# Reading a nanobody interface on a RelE/ParE toxin

How does a binder cover a surface where charged side chains lie right beside nonpolar ones? Burying a nonpolar group is usually favorable, while burying a charge without a partner is costly. The target here, a bacterial RelE/ParE family toxin from a type II toxin-antitoxin system, presents that mixture across helices and strands.

Target sequence: MYKITFSKNADKVLRRMPRNLALKIAKKIKELANDPHGMRNVKRLTNHPGYRFRVGDWRIVYTVNDNEFFVHVINVKTRGEVYK

Starting nanobody: EVQLVESGGGLVQAGGFLRLSCELRGSISGFPAMAWFRQAPGKEREFVAGMWYDETYAEFVKGRFTISRDNAKSTVYLQMSSLKPEDTAIYFCARMDTISDYSRPEEYTYWGRGTQVTVSS

Here is the predicted structure of the unmutated complex.
């Protein structure tokens, strides 16, 4: 299992959301860390070294470091924030 | 300056109940995973239960123990029931800041001093 780290902003968002939603996202992040290159429904970001996946209306933006074996979660944000 | 202080251990008859507490003291950042490990004399430290946003238990627990946390009190609990003599051990609380495999002791940065649990037959 890759180690999981969070940016300060991503951590804040997770801690402040409803517990059932945070659990869903955390489980997906753990699934990602167990097989970072085998996850389905992941998109590589354009002009960015990272990837994203979705849980409902939420986007989870992350990078993978295969040299040090960690997944870094950069952002957790809703799609609605993008359209506002 | 991070400190973990366990309490609630003691002597109990087989079939009995105990509730262990682990108070987190010092600077707390993020949302760490917390775990209980145990170590019997002459044996290696083994994982009992872990908690982040989810909960995970060792197979030998088989529904007898429940991990929980009260973030307002900075406290993690292990509710133990249907205790057996083979549960006799020192129980340690541990904290993991970088989320990884809950069962691996080397992934935990902070450890309490432990609390003794003794289960008589």
């Amino acid at each position: 299992m890759y180690k999981i780290t969070f940016s300060k902003n991503a951590d804040k968002v997770l801690r402040r959301m409803p517990r059932n939603l945070a659990l869903k996202i955390a489980k997906k992040i753990k699934e990602l860390a167990n097989d970072p290159h085998g996850m389905r429904n992941v998109k590589r970001l354009t002009n960015h070294p990272g990837y994203r996946f979705r849980v409902g209306d939420w986007r989870i933006v992350y990078t993978v470091n295969d040299n040090e074996f960690f997944v870094h979660v950069i952002n957790v944000k809703t799609r609605g924030e993008v359209y506002k | 300056e991070v400190q973990l202080v366990e309490s609630g251990g003691g002597l109990v008859q087989a079939g009995g109940f105990l509730r262990l507490s682990c108070e987190l003291r010092g600077s707390i950042s993020g949302f760490p995973a917390m775990a209980w490990f145990r170590q019997a004399p002459g044996k290696e430290r083994e994982f009992v239960a872990g908690m982040w946003y989810d909960e995970t238990y060792a197979e030998f627990v088989k529904g007898r123990f429940t991990i929980s946390r009260d973030n307002a009190k900075s406290t993690v609990y292990l509710q133990m029931s249907s205790l057996k003599p083979e549960d006799t051990a020192i129980y340690f609380c541990a904290r993991m800041d970088t989320i990884s495999d809950y069962s691996r002791p080397e992934e935990y940065t902070y450890w309490g001093r432990g609390t003794q649990v003794t289960v008589s037959s």

Numbering runs sequentially along each chain and follows no antibody scheme. Every structure and outcome below is computed, and none has been confirmed by experiment. Each step mutates the reference, meaning the best design so far, and a mutation carries forward only when its variant becomes the reference.

## The helical face and the target's N-terminus

Step 1. What does F31Y do in CDR1?

Result: Predicted affinity rises, and this variant becomes the reference. Like phenylalanine, tyrosine packs against target R15, but its backbone now also hydrogen-bonds to target D11. The added hydroxyl may help indirectly, by changing how the loop sits.

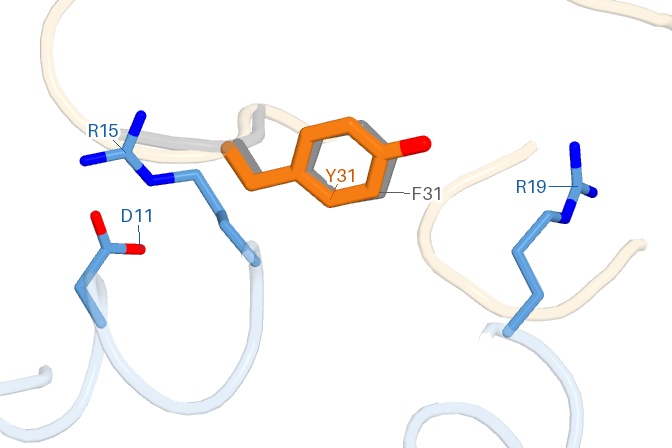
F31Y near target D11, R15 and R19, with the old side chain gray, the new one orange and target residues blue. Each close-up shows one of several predicted models, with close polar atoms joined by dashes; the discussion ignores those that don't recur across predictions.

Step 2. How does W52E fare in CDR2?

Result: It ranks far lower. The tryptophan lies against target F6, A26 and K30, whereas the glutamate variant has no reliable docked position. A small, charged group probably cannot replace that broad ring, even with a lysine nearby.

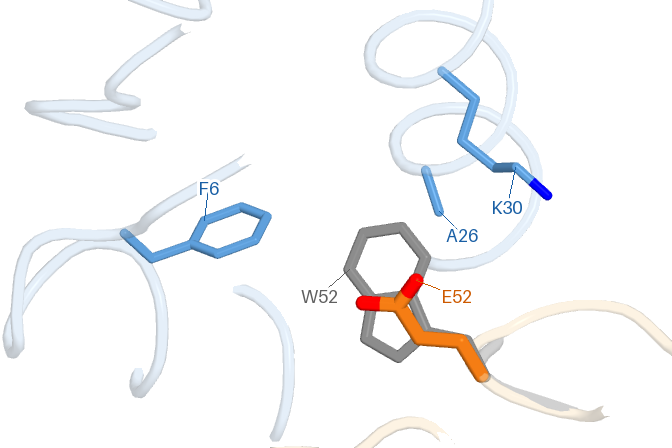
W52E laid onto the earlier design's pose, with target F6, A26 and K30.

Step 3. What follows from D101L in CDR3?

Result: It is predicted to weaken binding greatly. Aspartate only grazes target M1, while leucine packs against it. The added contact does not explain the drop.

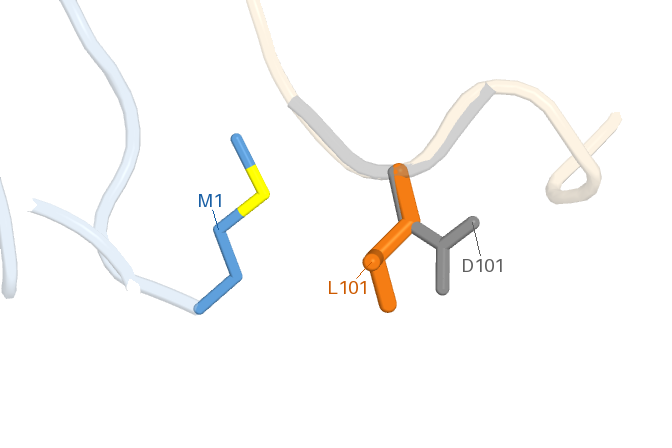
D101L beside target M1.

Step 4. What about Y31R in CDR1?

Result: Predicted affinity falls. Arginine still rests against target R15, but the backbone hydrogen bond to D11 disappears. Placing two positive charges together may add to the cost.

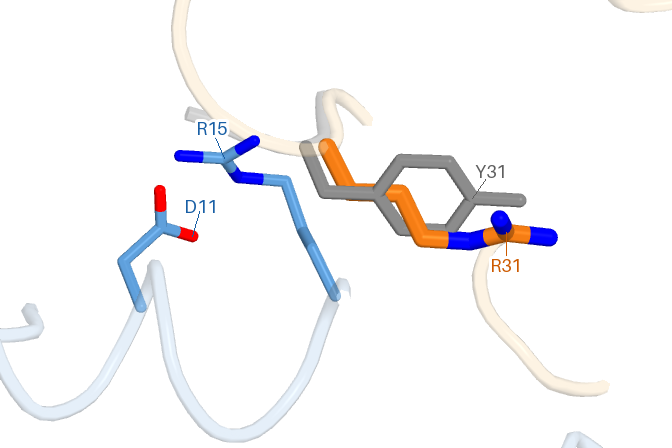
Y31R with target D11 and R15.

Step 5. How do Y53K in CDR2 and D101E in CDR3 act together?

Result: The pair ranks much lower, with no dependable model of the complex. Y53 normally covers target L14, A22 and A26 and hydrogen-bonds to the R15 backbone, while D101 merely brushes M1. Lysine seems ill suited to that nonpolar patch, but the two effects cannot be separated.

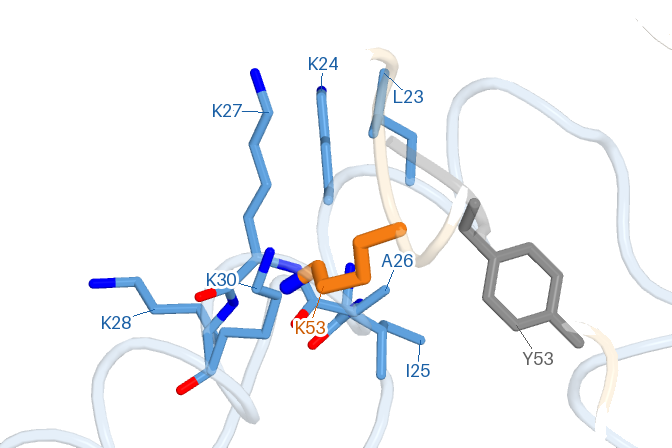
Y53K laid onto the earlier design's pose, near target L23, A26, K27 and K30.

## The first strand and target K30

Step 6. What happens with I99L in CDR3?

Result: It is expected to reduce affinity. Both isomers pack on target I4 and pair with it backbone to backbone, so the contacts leave the loss unexplained. Isoleucine's particular shape may fit better beside the strand.

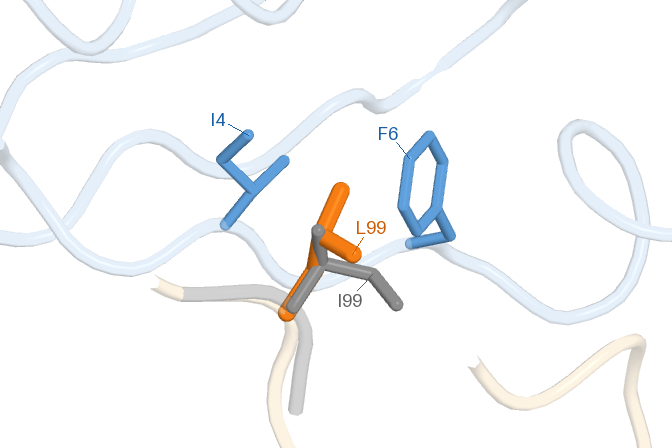
I99L with target I4 and F6.

Step 7. What is the effect of D54G in CDR2?

Result: Predicted affinity falls sharply, and the binder's placement becomes uncertain. Aspartate forms a salt bridge with target K30, which glycine cannot do. That charge pair probably helps anchor the loop.

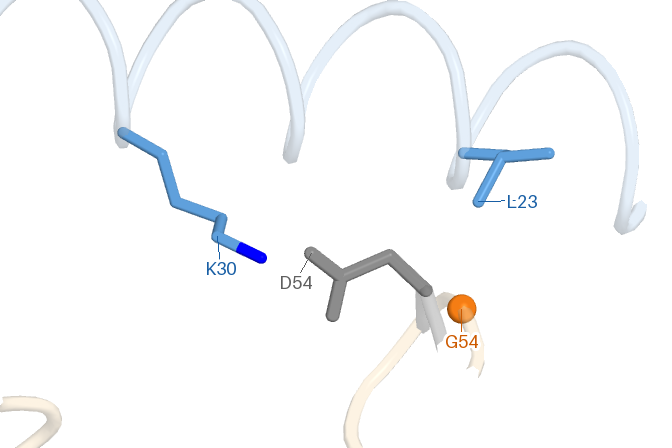
D54G near target L23 and K30.

Step 8. How does S100M play out in CDR3?

Result: The variant ranks far lower and has no convincing docked arrangement. Serine only skims target M1 and K3, so lost contacts explain little. The longer methionine may lack room.

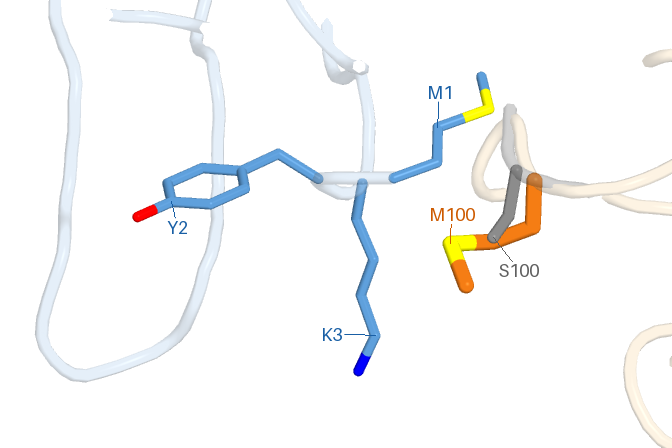
S100M beside target M1, Y2 and K3.

Step 9. What if Y31F in CDR1 accompanies D54G in CDR2?

Result: Together they are predicted to weaken binding severely, and no trustworthy pose emerges. They undo the first mutation and remove the aspartate that pairs with target K30. D54G alone causes a large drop, so the share of Y31F is unclear.

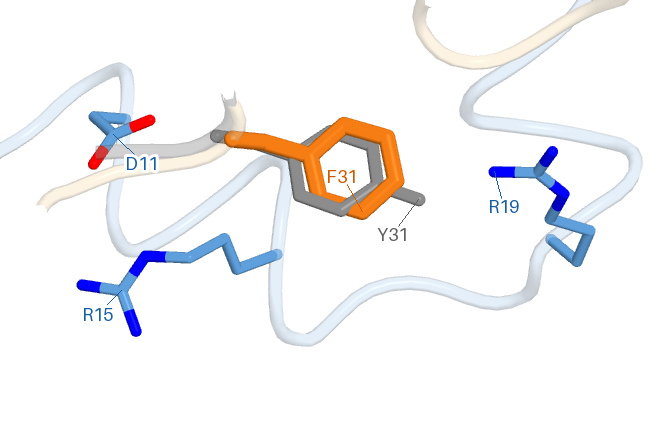
Y31F with target D11, R15 and R19.

Step 10. What does T56I do in CDR2?

Result: The ranking is essentially unchanged, and the reference stays. Threonine barely reaches target K30, and isoleucine makes no consistent contact, suggesting a peripheral position.

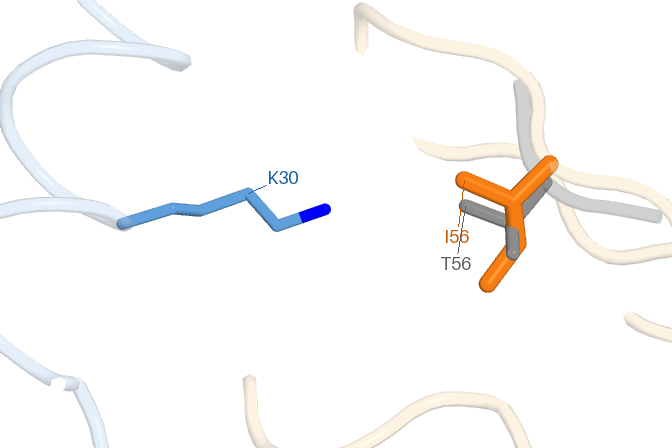
T56I near target K30.

Step 11. What comes of E107K in CDR3?

Result: Predicted affinity falls. Glutamate forms a salt bridge with target K3, whereas lysine finds no lasting partner. Reversing the charge likely trades attraction for repulsion.

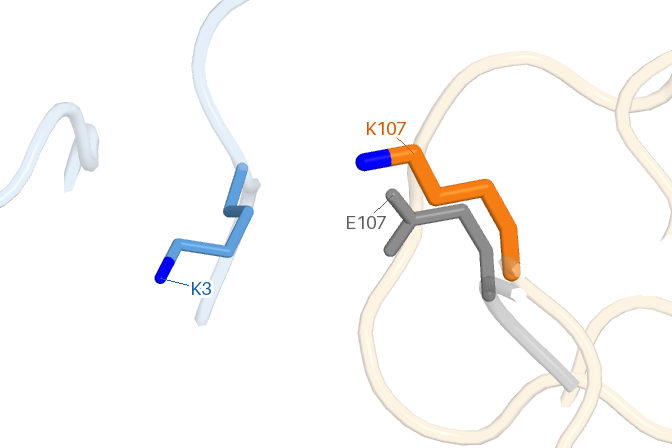
E107K with target K3.

Step 12. How do D54H in CDR2 and I99V in CDR3 combine?

Result: They rank far lower, leaving the binding geometry unresolved. Histidine lacks the negative charge that pairs with target K30, and valine shortens the side chain that meets I4. The loss echoes D54G, although neither mutation is isolated here.

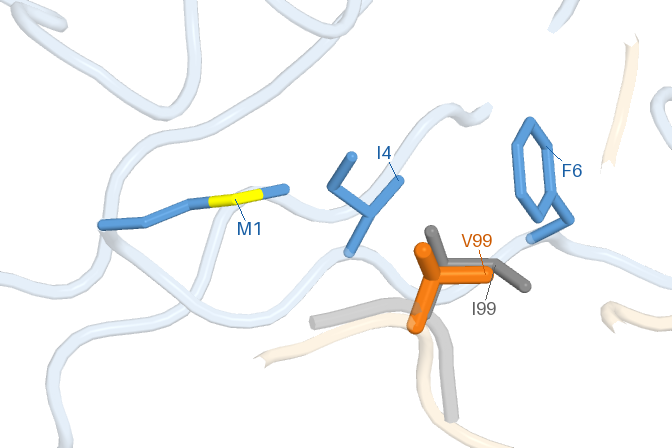
I99V with target M1, I4 and F6.

## The CDR1 edge and the neighboring loops

Step 13. What do G30Y in CDR1 and Y53F in CDR2 bring?

Result: A large fall in predicted affinity. Binder G30 lightly touches target D11 and R15, and tyrosine only grazes F6 and D11. F53 keeps the packing on L14, A22 and A26 but, lacking a hydroxyl, loses the hydrogen bond to the R15 backbone. Either mutation could be responsible.

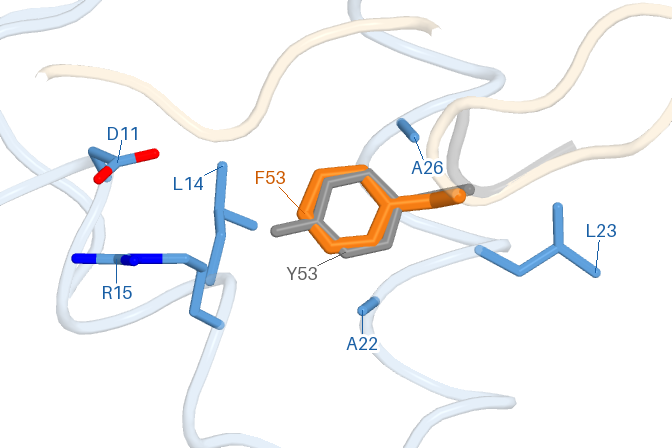
Y53F among target L14, R15, A22 and A26.

Step 14. What about G30D in CDR1 with T98R in CDR3?

Result: This pair is expected to reduce affinity greatly. D30 just brushes target D11, while R98 extends threonine's packing on K3 to include T5. Each mutation puts a charge near a like charge, so repulsion is plausible at either site.

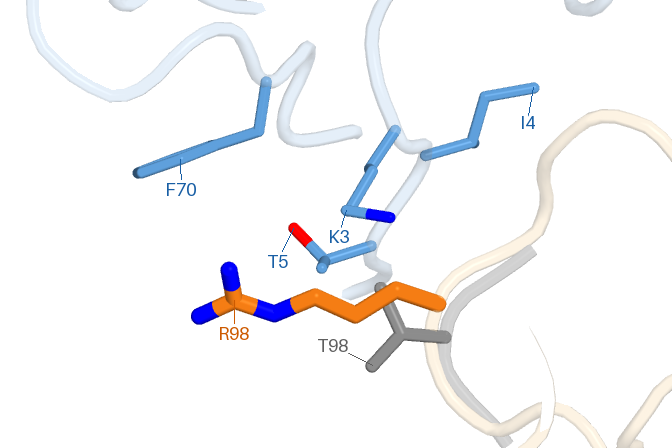
T98R with target K3, I4, T5 and F70.

Step 15. How does Y31W fare in CDR1?

Result: It ranks lower. Tryptophan retains the packing on target R15 but loses the backbone hydrogen bond to D11. Of the four residues tried here, only tyrosine shows that bond, which may explain its advantage.

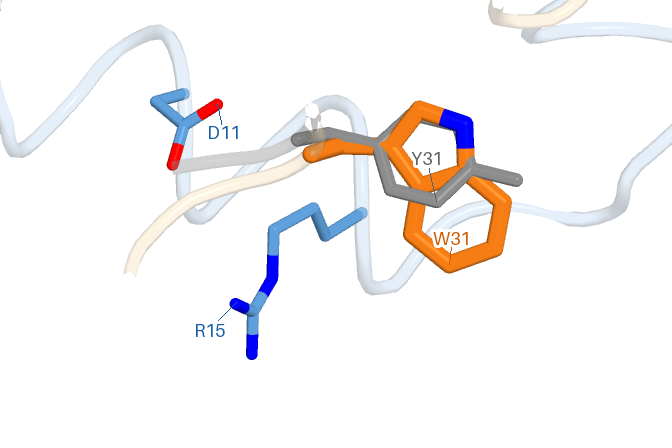
Y31W with target D11 and R15.

Step 16. What follows from S100W and Y102P in CDR3?

Result: Predicted affinity falls steeply, and the complex cannot be modelled with confidence. Tryptophan adds bulk near target M1 and K3. Proline removes the tyrosine that hydrogen-bonds to K30 and also constrains the backbone. Both could disturb the loop.

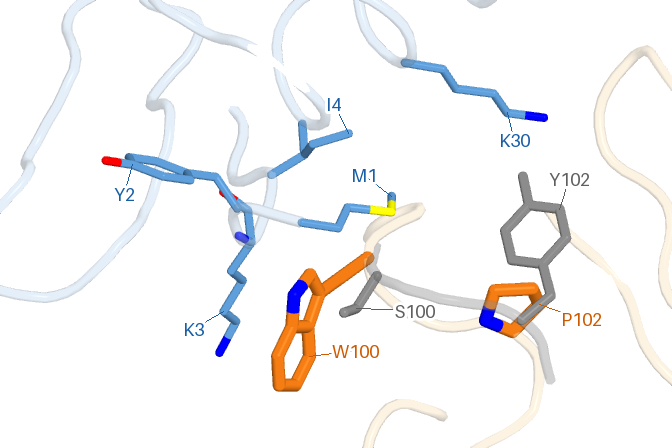
S100W and Y102P near target M1, K3, I4 and K30.

Step 17. What happens with I99M and Y102W in CDR3?

Result: The design ranks much lower and has no well-defined position on the target. A flexible chain replaces the isoleucine against target I4, and a larger ring without a hydroxyl replaces the tyrosine bonded to K30. Their separate costs are unknown.

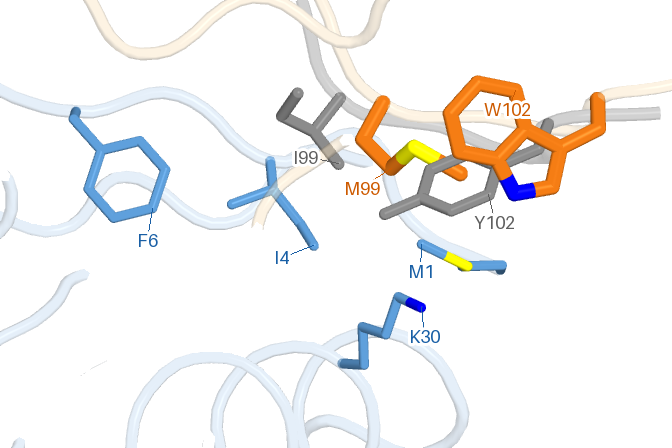
I99M and Y102W with target I4, F6 and K30.

Step 18. How do G30F in CDR1 and I99V in CDR3 fare?

Result: They are predicted to weaken binding greatly. Where glycine made only slight contact, F30 packs on target F6 and D11, and its backbone hydrogen-bonds to D11. V99 keeps the packing and backbone pairing with I4. These contacts do not account for the decline.

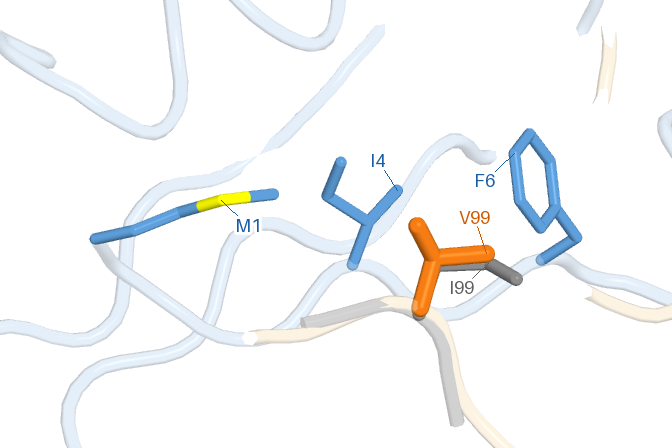
I99V beside target M1, I4 and F6.

Step 19. What do G30S in CDR1 and T56I in CDR2 do together?

Result: The pair is expected to enhance affinity, and both mutations enter the reference. S30 only grazes target D11, and I56 has no persistent contact, but binder Y53 now also packs on R15. Because T56I alone makes little difference, serine is the likelier contributor, perhaps through a subtle shift of the loops.

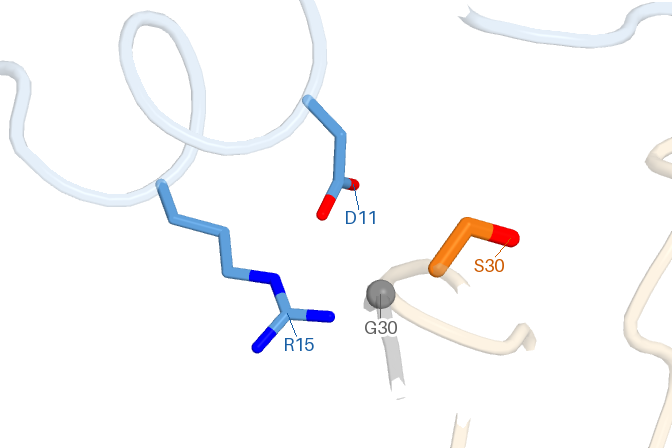
G30S with target D11 and R15.

## The whole interface

The best design overall carries G30S, F31Y and T56I. It ranks higher than the start, and its predicted interface is moderately confident.

Final nanobody: EVQLVESGGGLVQAGGFLRLSCELRGSISSYPAMAWFRQAPGKEREFVAGMWYDEIYAEFVKGRFTISRDNAKSTVYLQMSSLKPEDTAIYFCARMDTISDYSRPEEYTYWGRGTQVTVSS

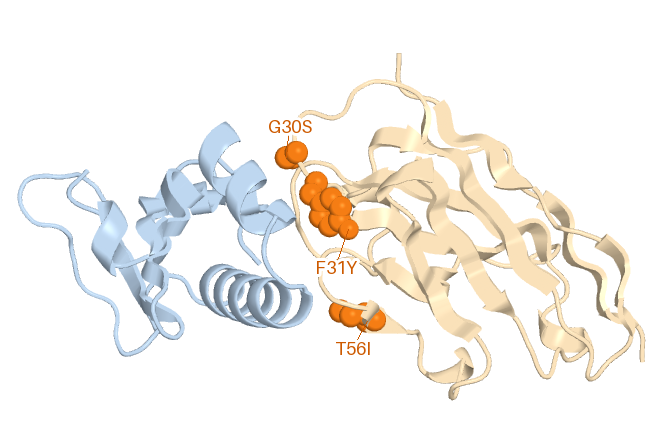
The final complex, with the target pale blue, the binder pale orange and side chains that differ from the start as orange spheres.

What does this target want? On its helical face, the predictions favor aromatic side chains: binder Y31 against R15 with its backbone bonded to D11, W52 across F6, A26 and K30, and Y53 over L14, R15, A22 and A26. They also favor polar partners for the target's lysines, with binder D54 and Y102 at K30, and E107 at K3. Along the first strand, isoleucine is the preferred residue among those tried at binder position 99, pairing with target I4, while T98 packs on K3 and F70.

At the margins, the predictions favor serine at binder positions 30 and 100 and aspartate at 101, and they tolerate threonine or isoleucine at 56. The evidence for positions 30, 53, 98 and 102 comes only from paired mutations. The computed rankings argue against removing the acidic partners, replacing the aromatic rings with charges, or adding bulk at the edges simply to gain contact.